# A nanobody against an Asgard helix-turn-helix protein

Aromatic rings, acidic side chains and glycine-containing loops lie close together at this site, and they make different demands on a partner. Rings offer nonpolar surface to cover, whereas carboxylates and exposed backbone give up water readily only when other polar groups replace it. A binder has to reconcile these demands within one shape.

The target is an HTH hxlR-type domain-containing protein from the Asgard group, or possibly one domain of it.

Target sequence: MMELDVTFFVRPAVWVVLKELSWGDRFEHDLSGKVEKEIDSTSMPFGEVADKLVGSEICYRFKGGEGNPYLTLTEKGWTITEKLLAIEDILKDWT

The binder is a nanobody (VHH) of 113 residues, with binding loops CDR1, CDR2 and CDR3.

Starting sequence: QVQLQESGGGLVQAGGSLRLSCAASGNNFSRYAYGWYRQAPGKEREFVAAILVFGTTFYADSVKGRFTISRDNAKNTVYLQMNSLKPEDTAVYYCASLELGYWGQGTQVTVSS

The predicted pose of the binder on its target:
Amino acid sequence: MMELDVTFFVRPAVWVVLKELSWGDRFEHDLSGKVEKEIDSTSMPFGEVADKLVGSEICYRFKGGEGNPYLTLTEKGWTITEKLLAIEDILKDWT
Amino acid sequence: QVQLQESGGGLVQAGGSLRLSCAASGNNFSRYAYGWYRQAPGKEREFVAAILVFGTTFYADSVKGRFTISRDNAKNTVYLQMNSLKPEDTAVYYCASLELGYWGQGTQVTVSS
């Protein structure tokens, strides 16, 4: 639906979110807190990152109850995230 | 493409139990979230339960404490344990892959008094 270019995926906040989702189910509130702690606050706000990930079908937003939705990776999201993690592994292996 | 096949439905007395199974075909079962929905005659399909990729669960208020969703990634199967069944639980129960939007054909559950 929404298209994103490569420069979106080099943002540190995007990497934090996608890696966290590869390790466990996460409330959006918890992801927002992690991004705030790890990433400079002058970057794209977490809410915009999350909305772009959902709008591009990289993440699925599940509202199992009112107020605090979960994010989960879609098939497209897993494909992208695995490639990002593979880049990280390659860099570690060449040290 | 994912195919979903429900089983385990049937006729049961009020207060009884049933366990529904949903066998998923295709690769990458462990990477997806699944849910159970139900539809009674003349009613709209309603959410019953969901289980996310890492095991977080959600339930409709009407089934909390009585139904348990689970998954077995080694068997590519999602379960719905239904206890303390009531006549109002009578419906066709559908398994679904939440992100992919695939549905099974459904299994009938009938709870008699």
């Amino acid at each position: 639906m929404m298209e994103l270019d490569v420069t979106f995926f080099v943002r540190p906040a995007v990497w934090v979110v996608l890696k966290e989702l590869s390790w466990g189910d996460r409330f959006e509130h918890d992801l927002s807190g992690k991004v705030e702690k790890e990433i400079d606050s002058t970057s794209m706000p977490f809410g915009e990152v999350a909305d772009k990930l959902v709008g591009s079908e990289i993440c699925y937003r599940f509202k199992g109850g009112e107020g605090n939705p979960y994010l989960t990776l879609t098939e497209k999201g897993w494909t992208i995230t695995e490639k990002l993690l593979a880049i990280e592994d390659i860099l570690k292996d060449w040290t | 493409q994912v195919q979903l096949q429900e089983s385990g439905g049937g006729l049961v007395q009020a207060g009884g139990s049933l366990r529904l199974s949903c066998a998923a075909s295709g690769n990458n079962f462990s990477r997806y979230a699944y849910g159970w929905y139900r539809q009674a005659p003349g009613k709209e399909r309603e959410f019953v339960a969901a289980i996310l990729v890492f095991g977080t669960t959600f339930y409709a208020d009407s089934v909390k404490g009585r139904f348990t969703i689970s998954r077995d990634n080694a068997k590519n199967t999602v379960y719905l344990q239904m206890n303390s069944l009531k006549p109002e639980d009578t419906a066709v129960y559908y398994c679904a892959s939440l992100e992919l939007g695939y549905w099974g054909q459904g299994t009938q559950v009938t709870v008699s008094s």

All structures and all gains or losses in binding are computed predictions, unconfirmed by experiment. Residues are numbered sequentially along each chain, without an antibody numbering scheme. Each mutant is made from and compared with the reference, the best design up to that point.

## Threonine 56 to tryptophan

Changing threonine 56 to tryptophan in CDR2 is computed to be unfavorable. A small hydroxyl-bearing side chain gives way to a bulky indole, but neither design can be placed reliably on the target, so contacts offer no explanation. The starting design remains the reference.

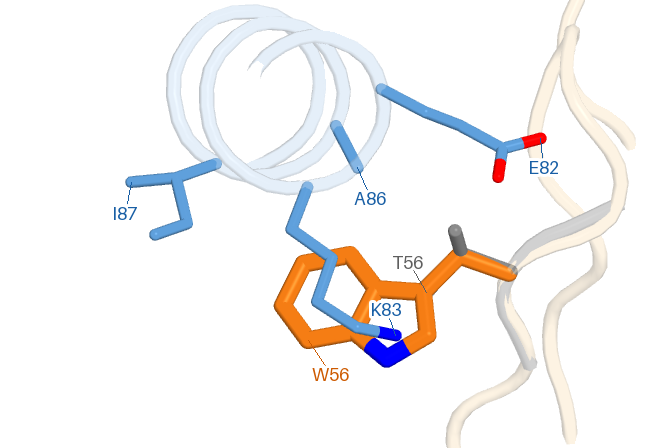
Threonine 56 to tryptophan, with the old binder overlaid on the new pose, the old side chain in gray, the new one in orange, and target Glu82, Lys83, Ala86 and Ile87 in blue. Here and below, any dashes link polar atoms that lie close in one sampled model; the description keeps to bonds found in a majority of the models.

## Glutamate 99 to aspartate

The mutant with glutamate 99 changed to aspartate, in CDR3, ranks better. A credible binding mode now emerges, with Asp99 resting against target Tyr60, a strand residue. The charge is conserved and the side chain is one methylene shorter, which may suit the space beside the ring, although the uncertain earlier pose prevents a direct comparison. This mutant becomes the reference.

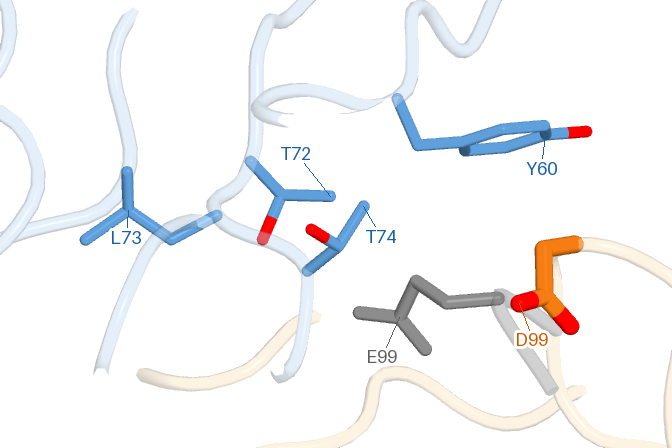
Glutamate 99 to aspartate, shown with target Tyr60, Thr72, Leu73 and Thr74.

## Phenylalanine 54 to histidine

Mutation of phenylalanine 54 to histidine ranks far worse. In the reference, this CDR2 ring lies across target Ser22, Trp23, Gly24 and Asp25, where a helix runs into a loop, and the residue's backbone hydrogen-bonds to Asp25. The mutant has no dependable pose. A smaller, more polar imidazole probably covers this patch less well, and Phe54 stays.

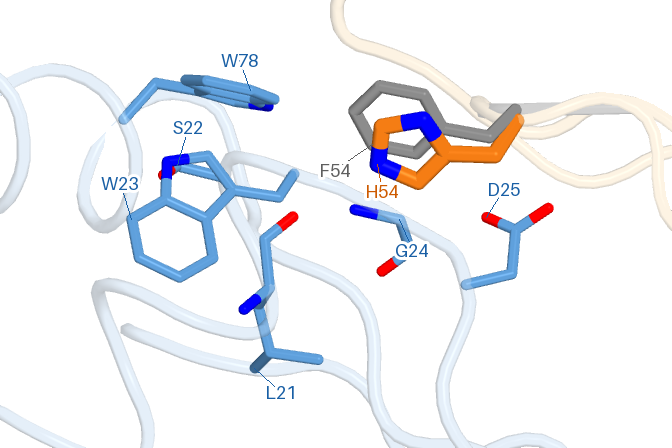
Phenylalanine 54 to histidine, with the mutant overlaid on the earlier pose beside target Leu21 through Asp25 and Trp78.

## Threonine 56 to isoleucine

Replacing threonine 56 with isoleucine is computed to be strongly unfavorable. In the current reference, Thr56 hydrogen-bonds to target Asp25 through both backbone and hydroxyl, and touches target Tyr70. Isoleucine keeps the branched shape but is larger and has no hydroxyl, and its binding mode is uncertain. The likely cost is a hydrocarbon standing where the aspartate had a polar partner.

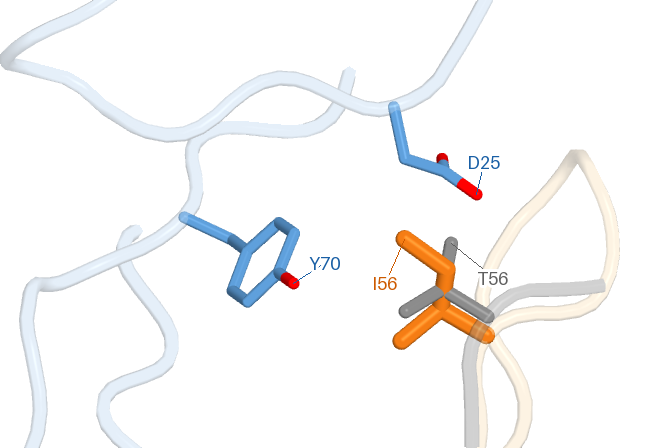
Threonine 56 to isoleucine, next to target Asp25 and Tyr70.

## Phenylalanine 54 to tyrosine

With phenylalanine 54 changed to tyrosine, the design ranks much worse. The ring that covered target Ser22 through Asp25 is still present, yet the complex can no longer be modelled with confidence. The added hydroxyl may lack room or a hydrogen-bonding partner. Aromatic character alone seems insufficient, and the reference keeps its phenylalanine.

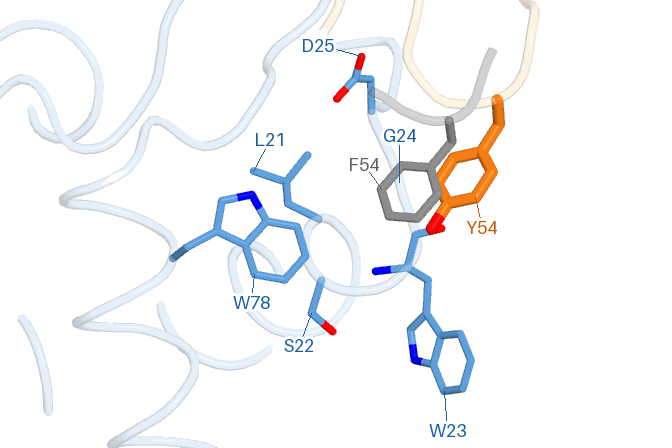
Phenylalanine 54 to tyrosine, shown with target Leu21 through Asp25 and Trp78.

## Phenylalanine 58 to leucine

The mutation of phenylalanine 58 to leucine, also in CDR2, is computed to be highly unfavorable. Phe58 meets the target's strand residues Phe62 and Tyr70 and its loop residue Gly64, whereas the leucine mutant finds no well-defined position. Leucine preserves hydrophobicity but trades a flat ring for a forked chain, which may fit this surface poorly. The mutation is dropped.

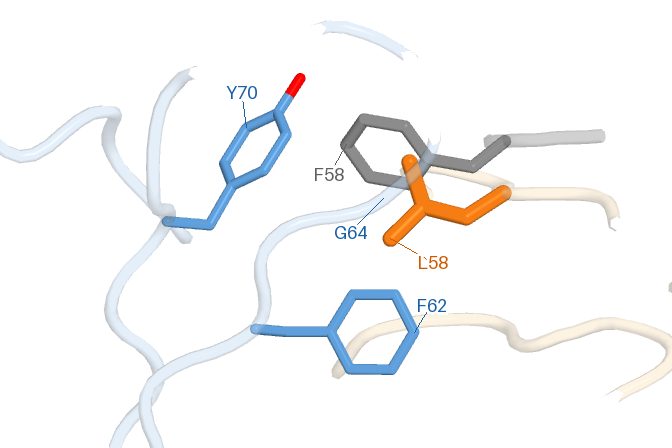
Phenylalanine 58 to leucine, among target Phe62, Gly64 and Tyr70.

## Alanine 50 to phenylalanine

Changing alanine 50 to phenylalanine gives a mutant that ranks far worse. The methyl group of this CDR2 residue sits against target Phe62, and with a benzyl group in its place the pose becomes unreliable. Two aromatic rings can pair well when there is room, but here the target's ring probably occupies the space already. Ala50 is retained.

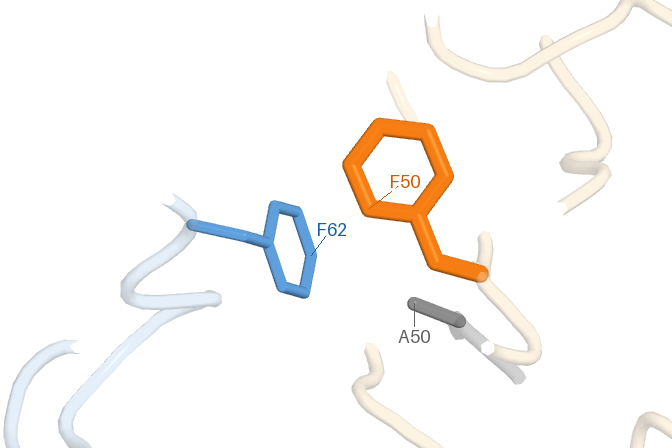
Alanine 50 to phenylalanine, opposite target Phe62.

## Leucine 98 to serine

Leucine 98 to serine, in CDR3, is computed to be very unfavorable. Leu98 lies against target Tyr60 and Phe62, and its backbone forms a hydrogen bond with Tyr60. Serine could in principle keep that bond, but the mutant yields no trustworthy complex. Loss of nonpolar cover for these rings is the plausible cause, and the leucine stays.

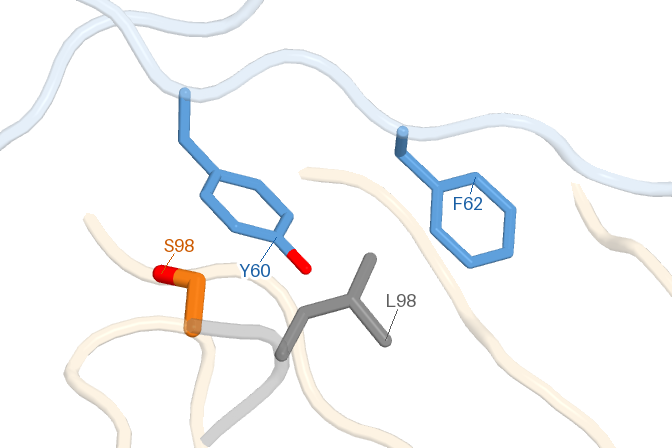
Leucine 98 to serine, with the mutant overlaid on the earlier pose near target Tyr60 and Phe62.

## Phenylalanine 54 to serine

The mutant carrying phenylalanine 54 to serine ranks much worse. Serine is too short to span target Ser22 through Asp25 as the ring does, and the binder's placement is again in doubt. Taken with histidine and tyrosine, this suggests that the patch prefers a broad side chain without polar atoms.

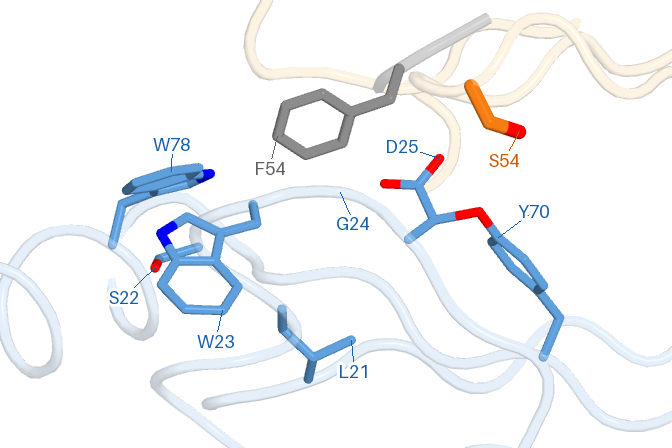
Phenylalanine 54 to serine, shown with target Leu21 through Asp25, Tyr70 and Trp78.

## Phenylalanine 58 to proline

Mutating phenylalanine 58 to proline is computed to be favorable. The contacts of Phe58 with target Phe62, Gly64 and Tyr70 dwindle to a light brush against the two rings, while the binder's framework residue Phe47 now reaches Gly64. A compact, rigid residue may let the surfaces settle differently, in a way that leucine does not, although the contacts explain the gain only in part. Pro58 joins Asp99 in the reference.

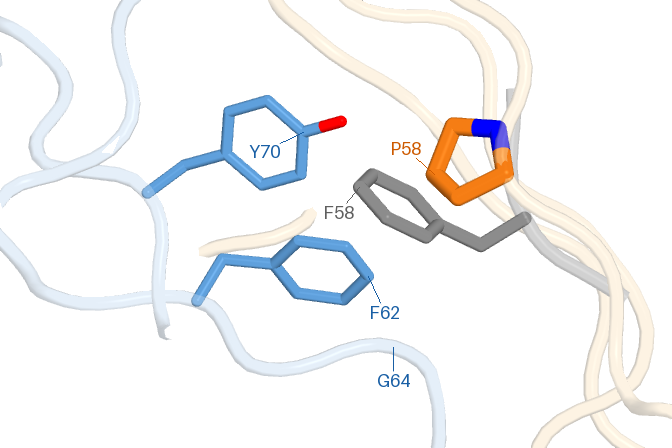
Phenylalanine 58 to proline, with target Phe62, Gly64 and Tyr70.

## Threonine 56 to tyrosine

Threonine 56 to tyrosine ranks far worse than the new reference. The threonine's hydrogen bonds to target Asp25 and its contact with Tyr70 give way to an unresolved binding mode. Tyrosine has a hydroxyl, but carries it much farther from the backbone. The results with tryptophan, isoleucine and tyrosine are all consistent with a need for a small polar side chain, and Thr56 remains.

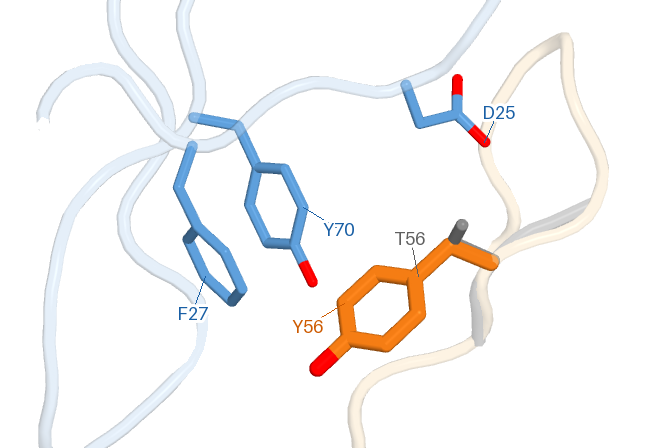
Threonine 56 to tyrosine, with the mutant overlaid on the earlier pose by target Asp25, Phe27 and Tyr70.

## Proline 58 to threonine

Changing proline 58 to threonine ranks better. Where proline only grazed target Phe62 and Tyr70, threonine rests against Gly64 and hydrogen-bonds to the backbone of Gly65. Glycines leave their main chain accessible, so a short hydroxyl-bearing residue plausibly suits this loop. In CDR1, the binder's Asn28 also gains a hydrogen bond to target Glu75, while its Tyr32 draws away from that residue. Thr58 is carried forward.

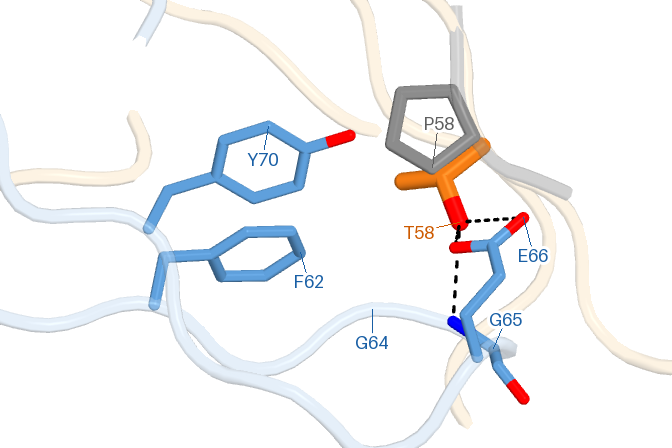
Proline 58 to threonine, beside target Phe62, Gly64, Gly65, Glu66 and Tyr70.

## Tyrosine 32 to arginine

The CDR1 mutation tyrosine 32 to arginine is computed to be favorable. Tyr32 makes only marginal contact with Glu75, in a target helix, whereas Arg32 forms a salt bridge with it. A long, flexible side chain ending in a positive charge is a natural match for a carboxylate and probably accounts for the gain. The reference now carries Arg32, Thr58 and Asp99.

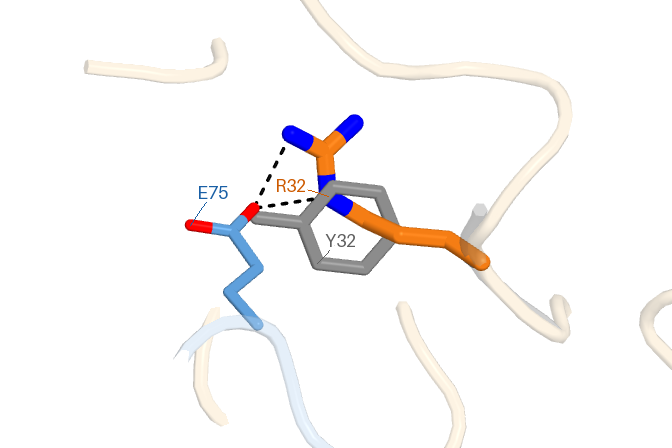
Tyrosine 32 to arginine, facing target Glu75.

## Valine 53 to isoleucine

With valine 53 changed to isoleucine in CDR2, the ranking is essentially unchanged. The backbone hydrogen bond to target Asp25 persists, and the longer side chain reaches target Thr72 and Trp78. The additional contact brings no clear predicted benefit, so the reference keeps Val53.

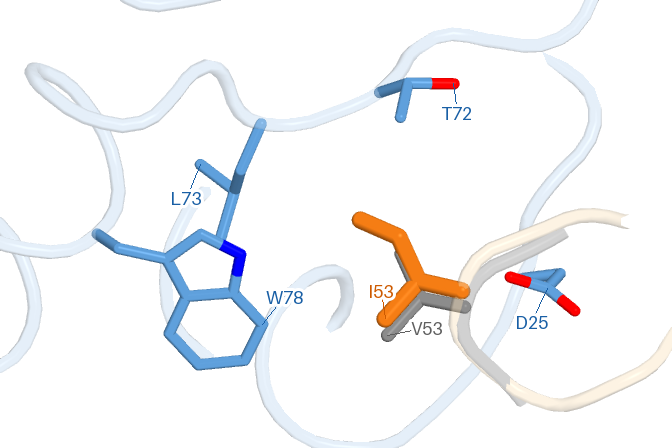
Valine 53 to isoleucine, shown with target Asp25, Thr72, Leu73 and Trp78.

## Alanine 50 to valine

Alanine 50 to valine is computed to be strongly unfavorable. Valine still touches target Phe62, but the binder's Thr58 loses its contact with that ring, along with the hydrogen bonds it makes in the reference to Glu66 and the Gly65 backbone. The binder's Asp99 gains contact with target Thr74 and a hydrogen bond to the Glu75 backbone, evidently without compensating. As with phenylalanine, extra bulk seems to be the trouble, here shifting the binder away from the glycine loop. Ala50 stays.

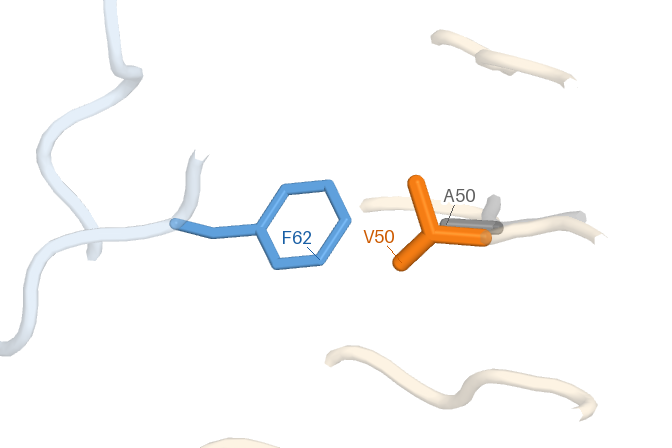
Alanine 50 to valine, against target Phe62.

## Glycine 55 to aspartate

Mutation of glycine 55 to aspartate, in CDR2, is computed to be about neutral. Both residues hydrogen-bond to target Asp25 through the backbone. A new negative charge near an aspartate might be expected to repel, but the side chain makes no evident contact and may face solvent. Gly55 is retained.

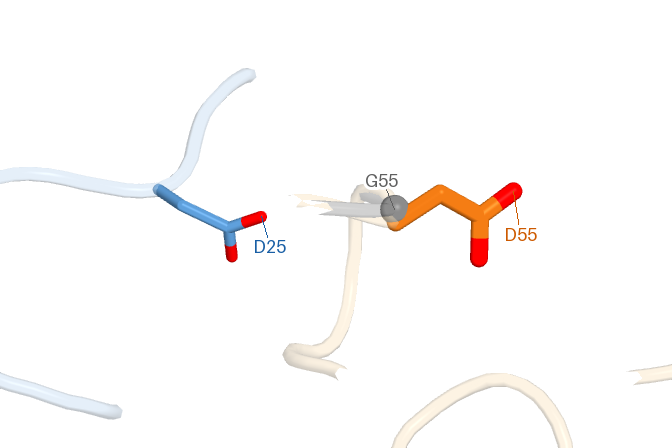
Glycine 55 to aspartate, near target Asp25.

## Threonine 58 to glycine

The mutant with threonine 58 changed to glycine ranks far worse. Thr58 lies against target Phe62 and Gly64 and hydrogen-bonds to Glu66 and the Gly65 backbone. Glycine forfeits these bonds and scarcely reaches the surface, and a new contact between the binder's Leu52 and Phe62 does not make up for it. Small size alone is thus insufficient: proline and threonine may both supply some shape and backbone restraint that glycine lacks.

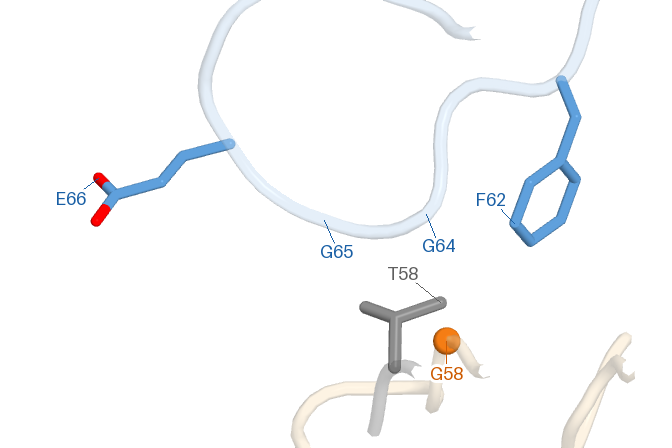
Threonine 58 to glycine, with target Phe62, Gly64, Gly65 and Glu66.

## The resulting design

The best design combines three mutations of the starting sequence: tyrosine 32 to arginine, phenylalanine 58 to threonine and glutamate 99 to aspartate. It ranks far better than the start, and its interface is predicted with confidence.

Final sequence: QVQLQESGGGLVQAGGSLRLSCAASGNNFSRRAYGWYRQAPGKEREFVAAILVFGTTTYADSVKGRFTISRDNAKNTVYLQMNSLKPEDTAVYYCASLDLGYWGQGTQVTVSS

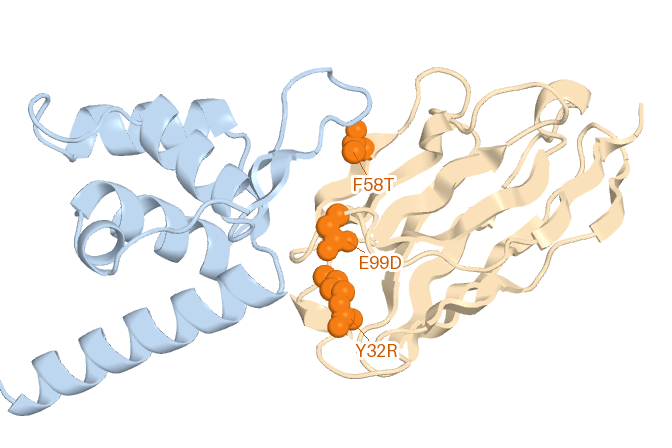
The final complex, with the target in pale blue, the binder in pale orange and the side chains that differ from the start as orange spheres.

## What the target asks of a binder

The predictions favor a CDR2 loop that wraps around target Asp25, offering backbone hydrogen bonds from binder residues 53 to 56 and a short hydroxyl from Thr56, with Leu52 alongside against Asp25 and Tyr70. Position 54 does best with a plain phenyl ring, which covers target Ser22 through Asp25 and reaches Trp78. Positions 53 and 55 tolerate the substitutions tried, consistent with their main role being in the backbone.

The target's strand rings, Tyr60 and Phe62, favor close-fitting nonpolar partners: the binder's Leu98 across both, and Ala50 and framework Phe47 against Phe62. Beside Tyr60, aspartate is preferred to glutamate at binder position 99. At position 58, threonine is the best residue tried, pairing compact shape with hydrogen bonds to the target's Gly65 and Glu66 loop.

The target's helical glutamates are matched by positive charge in CDR1. Arg32 pairs with Glu75, while Arg31, never varied, pairs with Glu82 and contacts Trp78.

The predictions argue against enlarging positions 50 or 56, putting polar groups at 54 or serine at 98, and using leucine or glycine at 58. They favor side chains matched in size and polarity to their immediate neighbors over added contact for its own sake.